Designing a nanobody against a bacterial toxin

The target is a bacterial toxin, or possibly one domain of it. Its binding site combines a largely polar helical face, hydrophobic strand residues and several loops, one with two adjacent prolines.

Target sequence: MIANLLEVNQIKLSIQSKKNEVINFLEKLNAILCDNDFNADTDIILIRKKKKKEEEPFSTPYTLLDLDYDVSDVINRLKELTLEEYAETLIDKDDLNPPLLFVFGKELKEKQIYVKVKVKGNRRKHVLCVSFHYAKEKMSFPYA

Starting nanobody sequence: EVQLVESGGGLVQAGGSLRLSCVASGITDFTGPMAWYRQPPGNERDWVATIVYEITLYADSVKGRFTVSRDNAKNTLYLQMNSLEPEDTATYYCWDYFYDIWGQGTLVTVSS

This is the structural model for those sequences.
Amino acid sequence: MIANLLEVNQIKLSIQSKKNEVINFLEKLNAILCDNDFNADTDIILIRKKKKKEEEPFSTPYTLLDLDYDVSDVINRLKELTLEEYAETLIDKDDLNPPLLFVFGKELKEKQIYVKVKVKGNRRKHVLCVSFHYAKEKMSFPYA
Amino acid sequence: EVQLVESGGGLVQAGGSLRLSCVASGITDFTGPMAWYRQPPGNERDWVATIVYEITLYADSVKGRFTVSRDNAKNTLYLQMNSLEPEDTATYYCWDYFYDIWGQGTLVTVSS
Repeated sequence: MIANLLEVNQIKLSIQSKKNEVINFLEKLNAILCDNDFNADTDIILIRKKKKKEEEPFSTPYTLLDLDYDVSDVINRLKELTLEEYAETLIDKDDLNPPLLFVFGKELKEKQIYVKVKVKGNRRKHVLCVSFHYAKEKMSFPYA
Repeated sequence: EVQLVESGGGLVQAGGSLRLSCVASGITDFTGPMAWYRQPPGNERDWVATIVYEITLYADSVKGRFTVSRDNAKNTLYLQMNSLEPEDTATYYCWDYFYDIWGQGTLVTVSS
């Protein structure tokens, strides 16, 4: 078993999903984003979480402003995600339905973007993008 | 092709226990996250518990009373329900994250 609990903080749990599980997630993600009936007002939610001043450059609001990105730019970057850009899977302590957040690193010129995302919903599924911000630490990619 | 079949539901007195089972058929590979949900009569389906590898997660309403577990060799997910209350009355469903499929449910009725 390779899915060990992180003892520093039991609320934040990190695991490494199998390759086929990451591929399955990317297929679900793109099934929503690339649907002919896709509606950005209902089918994606982008969380714009602010951070403390010293961590502000690694927040989604700061990153979007610095990149001059709107939601459509974020959608395009999400469509581009690959297995090789997968970093880890986290247990979502704030929303256990469903419990998993998939973390990816996107290279944009000279910087890495930390992307944290899940697919939610029963009848009509939607993308919840919890993070889209400059990475504070260099990211590692187990399948690169 | 892939099916989940719940069993073990029934009528039980308040304070009693039941063990539910969810058996996967048509595949041998349901190693991803699995969950139990329940639908009380006339209500929406509510999340109950999730298992991810060895990690278990519970709704506040069942924490300390319910235990989710899995036997990967038998492709079976379990829900041990102790100290049952009338509010636990519902149809219980298992769900597989990877295949995005549901069982047909098993009815649990808890009488006071």

Numbering runs sequentially along each chain rather than following an antibody scheme. All structures and binding changes here are computed, and none is confirmed by measurement. Each variant mutates the nanobody and is compared with the parent sequence, the best design so far.

Q: Does T50L, in CDR2, favour or disfavour binding?

A: It is predicted to favour binding. The binder's Thr50 packs against target Pro99, while the longer, nonpolar leucine also reaches target Ile91, probably covering this hydrophobic patch more fully. Elsewhere, binder Val52 meets target Ile15, and binder Tyr37 and Tyr53 gain hydrogen bonds to the target backbone at Leu96 and Lys18, respectively. T50L joins the parent sequence.

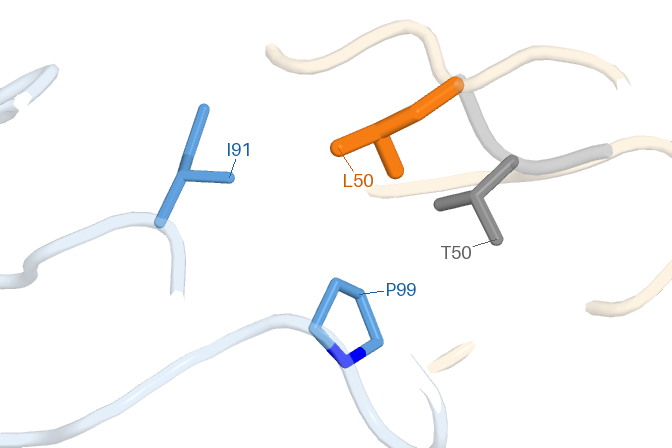
T50L beside target Ile91 and Pro99, with the old side chain gray, the new one orange and target residues blue. Dashes in these pictures mark polar contacts in a single prediction; a bond that most other predictions lack is treated as absent in the text.

Q: Would the binder bind better or worse after W95D, in CDR3?

A: Worse, by prediction. The binder's Trp95 lies against target Pro98 and Pro99, whereas aspartate holds no lasting contact, and binder Val52 also loses target Ile15. A small, charged group seems a poor substitute for a broad aromatic face on proline rings. Trp95 stays.

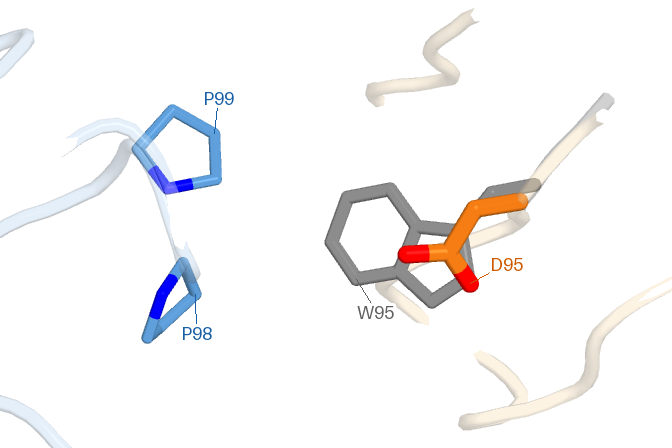
W95D with target Pro98 and Pro99.

Q: How does P33A, in CDR1, change binding?

A: It is expected to erode binding. The binder's Pro33 rests on target Leu100, which alanine only grazes. Other contacts shuffle: binder Gly32 gains a backbone hydrogen bond to target Glu21, for example, but binder Leu50 loses target Ile91. The reduced cover on Leu100 may explain the result, and Pro33 is kept.

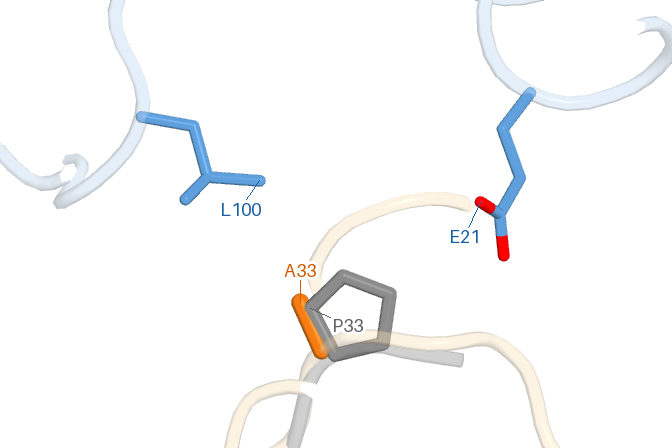
P33A with target Glu21 and Leu100.

Q: Does D29E/F98R, spanning CDR1 and CDR3, favour or disfavour binding?

A: It strongly disfavours binding in the model. Glutamate preserves the salt bridge from binder Asp29 to target Lys18. Binder Phe98 packs along the target helix at Asn20, Glu21 and Asn24, and its backbone hydrogen-bonds to target Lys28; arginine offers only a backbone bond to Asn24. The lost packing is the likelier cause, although neither mutation is tested alone. Both are dropped.

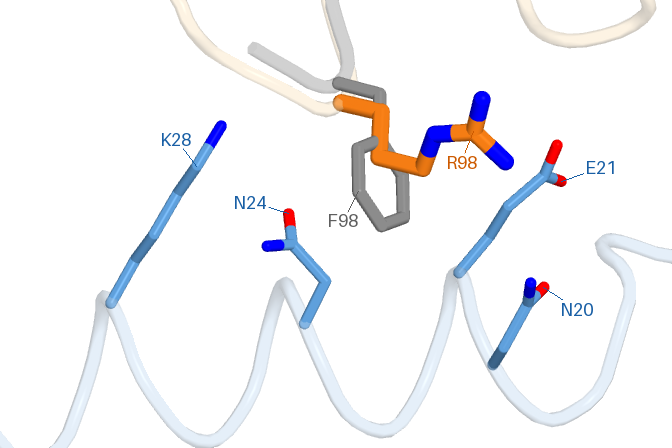
F98R with target Asn20, Glu21, Asn24 and Lys28.

Q: Would binding be better or worse after D29F?

A: Worse, the prediction says. The binder gives up its salt bridge from Asp29 to target Lys18, and phenylalanine merely brushes target Asn20. A charge pair is apparently lost with little in return, so the parent sequence stands.

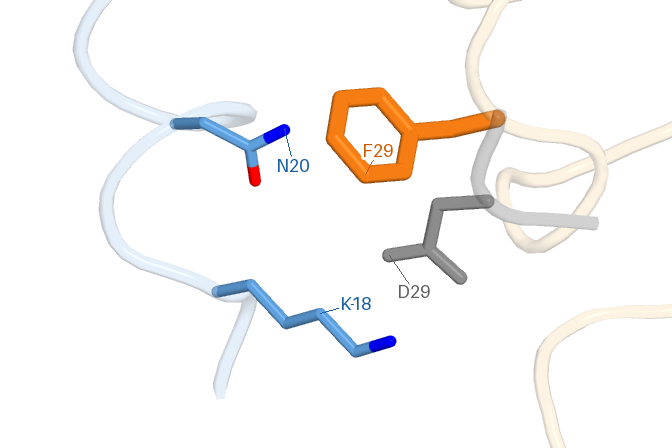
D29F with target Lys18 and Asn20.

Q: What does D29Y do to binding?

A: It is predicted to boost binding. The salt bridge to target Lys18 goes here too, but the binder's Tyr29 packs against target Asn20 and Glu21 and hydrogen-bonds to Glu21. Tyrosine differs from phenylalanine only by a hydroxyl, which plausibly anchors the ring on this polar surface. D29Y enters the parent sequence.

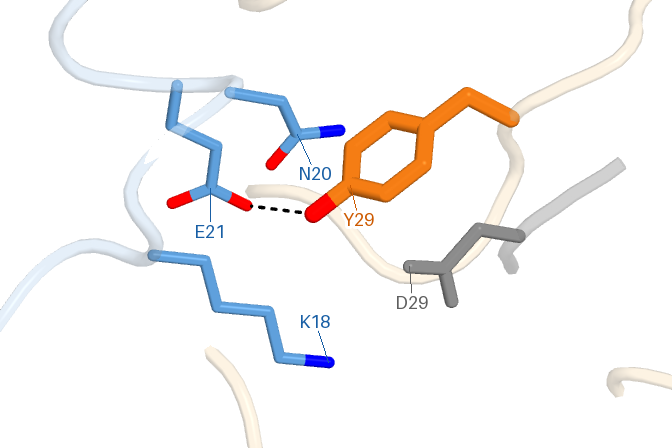
D29Y with target Lys18, Asn20 and Glu21.

Q: Does Y53R, in CDR2, favour or disfavour binding?

A: It does neither, as computed. The binder's Tyr53 packs on target Lys18 and Glu21, hydrogen-bonding to the backbone of the first and to the second. Arginine replaces all this with a hydrogen bond to the backbone of target Gln16. The contacts do not explain why that costs so little. Tyr53 remains.

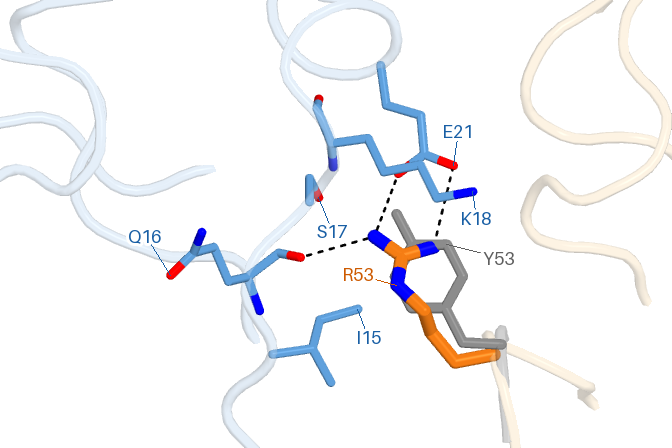
Y53R with target Ile15, Gln16, Ser17, Lys18 and Glu21.

Q: Would the binder bind better or worse after F98L?

A: Much worse, according to the model. Leucine still packs against target Glu21 and Asn24, but leaves Asn20, and its backbone hydrogen bond moves from target Lys28 to Asn24. Binder Tyr29 also loses its hold on Glu21. Hydrophobicity alone seems insufficient, and a flat ring may help seat both binder loops on the helix. The mutation is discarded.

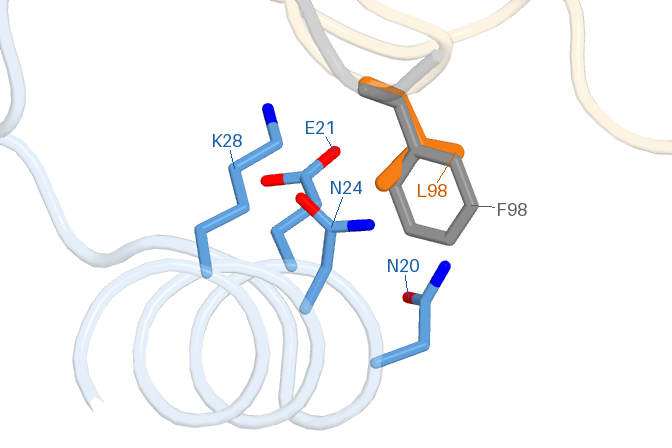
F98L with target Asn20, Glu21, Asn24 and Lys28.

Q: How does F98Q change binding?

A: It is predicted to erode binding sharply. Glutamine only skims the four target helix residues that binder Phe98 engages, and binder Tyr29 stops packing on target Glu21. New contacts from binder Tyr37 to target Asn97 and binder Tyr53 to target Ile15 do not appear to compensate. A flexible polar chain seems unable to stand in for the ring, so the parent sequence is unchanged.

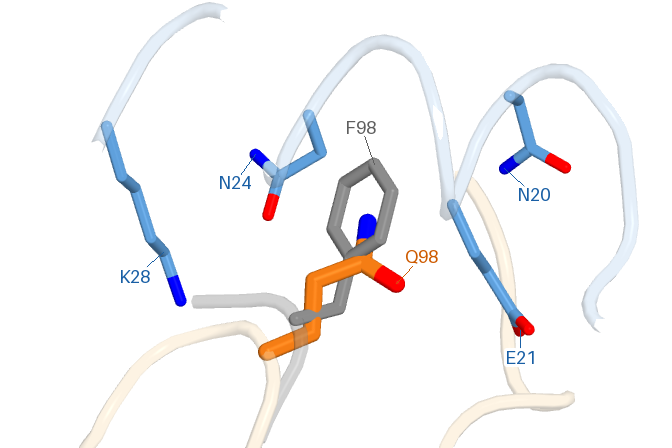
F98Q with target Asn20, Glu21, Asn24 and Lys28.

Q: Does L50V favour or disfavour binding?

A: Neither, by prediction. The shorter valine keeps target Pro99 but no longer reaches target Ile91. Binder Val52 shifts from target Ile15 onto Ile91 and Leu100, perhaps making up the difference amid other small rearrangements. Leu50 is retained.

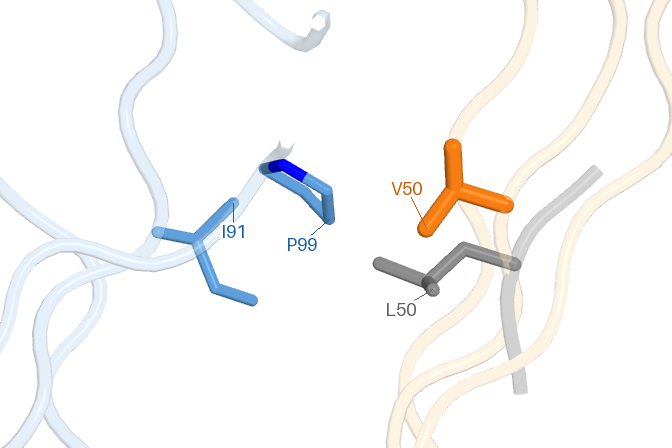
L50V with target Ile91 and Pro99.

Q: Would binding be better or worse after T31E/F98Y, in CDR1 and CDR3?

A: Better, in the model. The binder's Thr31 makes only glancing contact with target Lys18 and Glu21, whereas Glu31 forms a salt bridge with Lys18, the former partner of binder Asp29. Binder Tyr98 no longer packs on target Asn20, but keeps the packing on Glu21 and Asn24 and the backbone bond to Lys28. Restoring a charge pair while preserving the ring is a plausible explanation, though neither mutation can be credited alone. Both join the parent sequence.

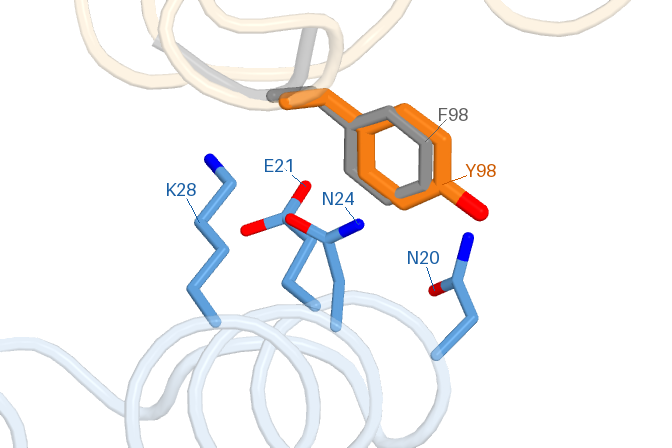
F98Y with target Asn20, Glu21, Asn24 and Lys28.

Q: What does Y98N do to binding?

A: It is expected to weaken binding. Asparagine packs only against target Glu21, giving up the contact with Asn24 and the backbone bond to Lys28 that binder Tyr98 makes. It is probably too small to span this stretch of helix. Tyr98 stays.

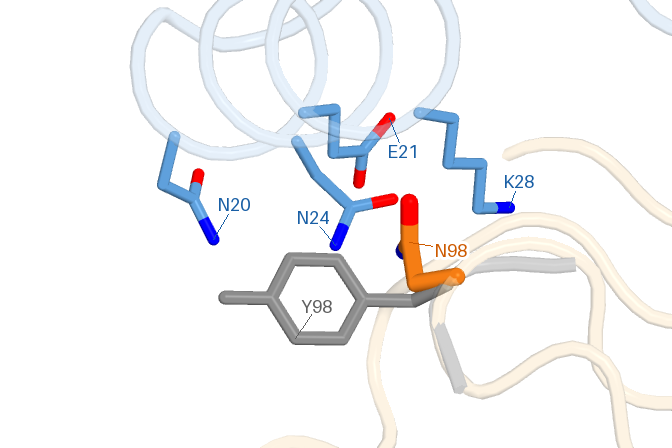
Y98N with target Asn20, Glu21, Asn24 and Lys28.

Q: Does P33L/Y53R, in CDR1 and CDR2, favour or disfavour binding?

A: It is predicted to do neither. Binder Leu33 keeps target Leu100 and adds Pro99. Binder Arg53 packs on target Lys18 as the tyrosine does, moves the backbone-directed hydrogen bond from Lys18 to Gln16, and forms a salt bridge with target Glu21. These look like even exchanges, though opposing effects could be cancelling. Neither mutation is carried forward.

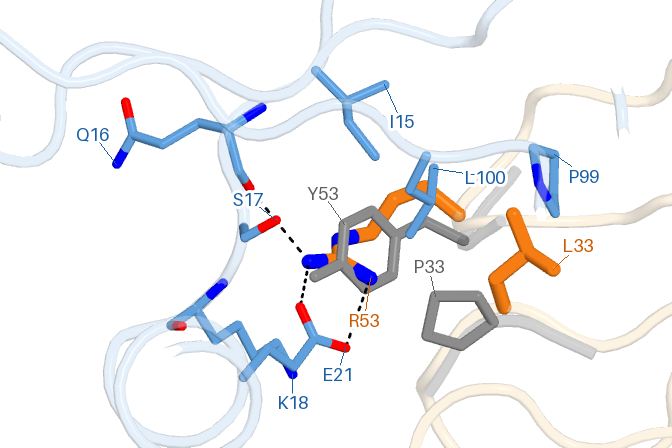
P33L/Y53R with target Ile15, Gln16, Ser17, Lys18, Glu21, Pro99 and Leu100.

Q: Would the binder bind better or worse after G32H, in CDR1?

A: Worse, as modelled. Glycine and histidine alike hardly reach target Glu21. Binder Tyr97 gains target Pro99, while binder Tyr29 loses target Asn20. These contacts do not clearly explain the result; the loop may need glycine's backbone freedom. Gly32 is kept.

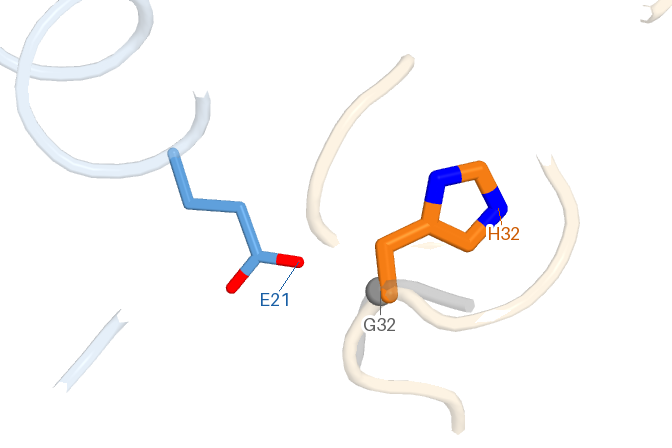
G32H with target Glu21.

Q: How does Y98T change binding?

A: It is predicted to erode binding. Threonine packs on and hydrogen-bonds to target Glu21, but loses the packing on Asn24, and its backbone bond moves from target Lys28 to Asn24. Binder Tyr53 also loses its contacts with Glu21. The new polar contact apparently cannot repay the loss of the ring, and the parent sequence stands.

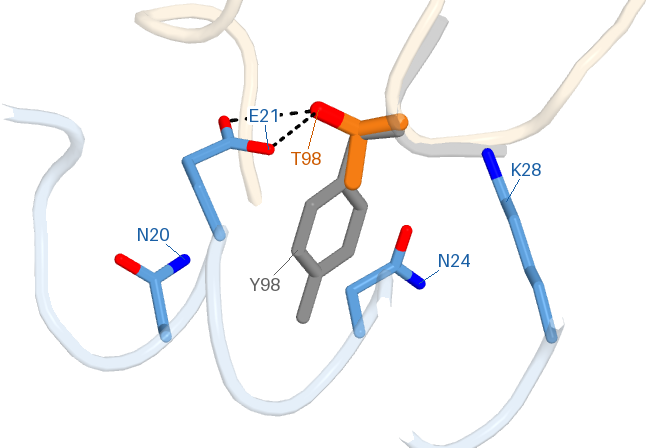
Y98T with target Asn20, Glu21, Asn24 and Lys28.

The best design overall carries D29Y/T31E/T50L/F98Y. It is predicted to bind far better than the starting nanobody, and its interface is modelled with confidence.

Final sequence: EVQLVESGGGLVQAGGSLRLSCVASGITYFEGPMAWYRQPPGNERDWVALIVYEITLYADSVKGRFTVSRDNAKNTLYLQMNSLEPEDTATYYCWDYYYDIWGQGTLVTVSS

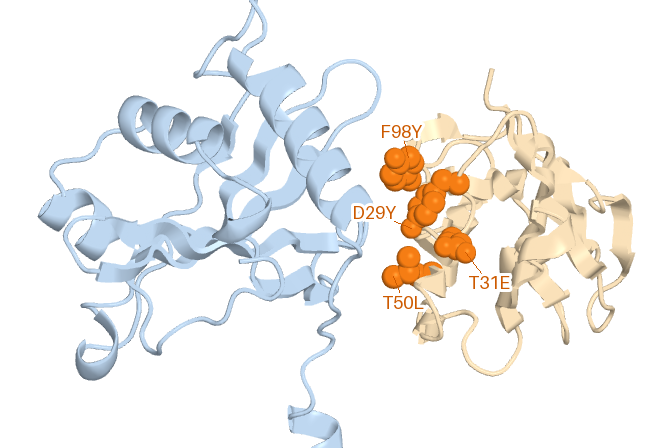
The final complex, with the target pale blue, the binder pale orange and side chains that differ from the start as orange spheres.

Along the target helix, the predictions favour aromatic rings. Binder position 98 wants phenylalanine or tyrosine against target Glu21 and Asn24, with its backbone bonded to Lys28. Position 29 does best with tyrosine, which can both pack on and hydrogen-bond to Glu21. Glutamate at binder position 31 pairs with target Lys18, although its benefit is seen only together with F98Y. Position 53 accepts tyrosine or arginine.

Over the target's Ile91, Pro98, Pro99 and Leu100, the predictions favour nonpolar cover: tryptophan at binder position 95, leucine or valine at 50, and proline, or possibly leucine, at 33. Binder Tyr97 on this patch, binder Tyr37 and Trp47 at target Leu96, and the salt bridge from binder Asp100 to target Lys125 also form part of the modelled interface, but remain untested. The binder changes to avoid, by prediction, are a non-aromatic residue at 98, aspartate at 95, alanine at 33, histidine at 32 and a ring without its hydroxyl at 29.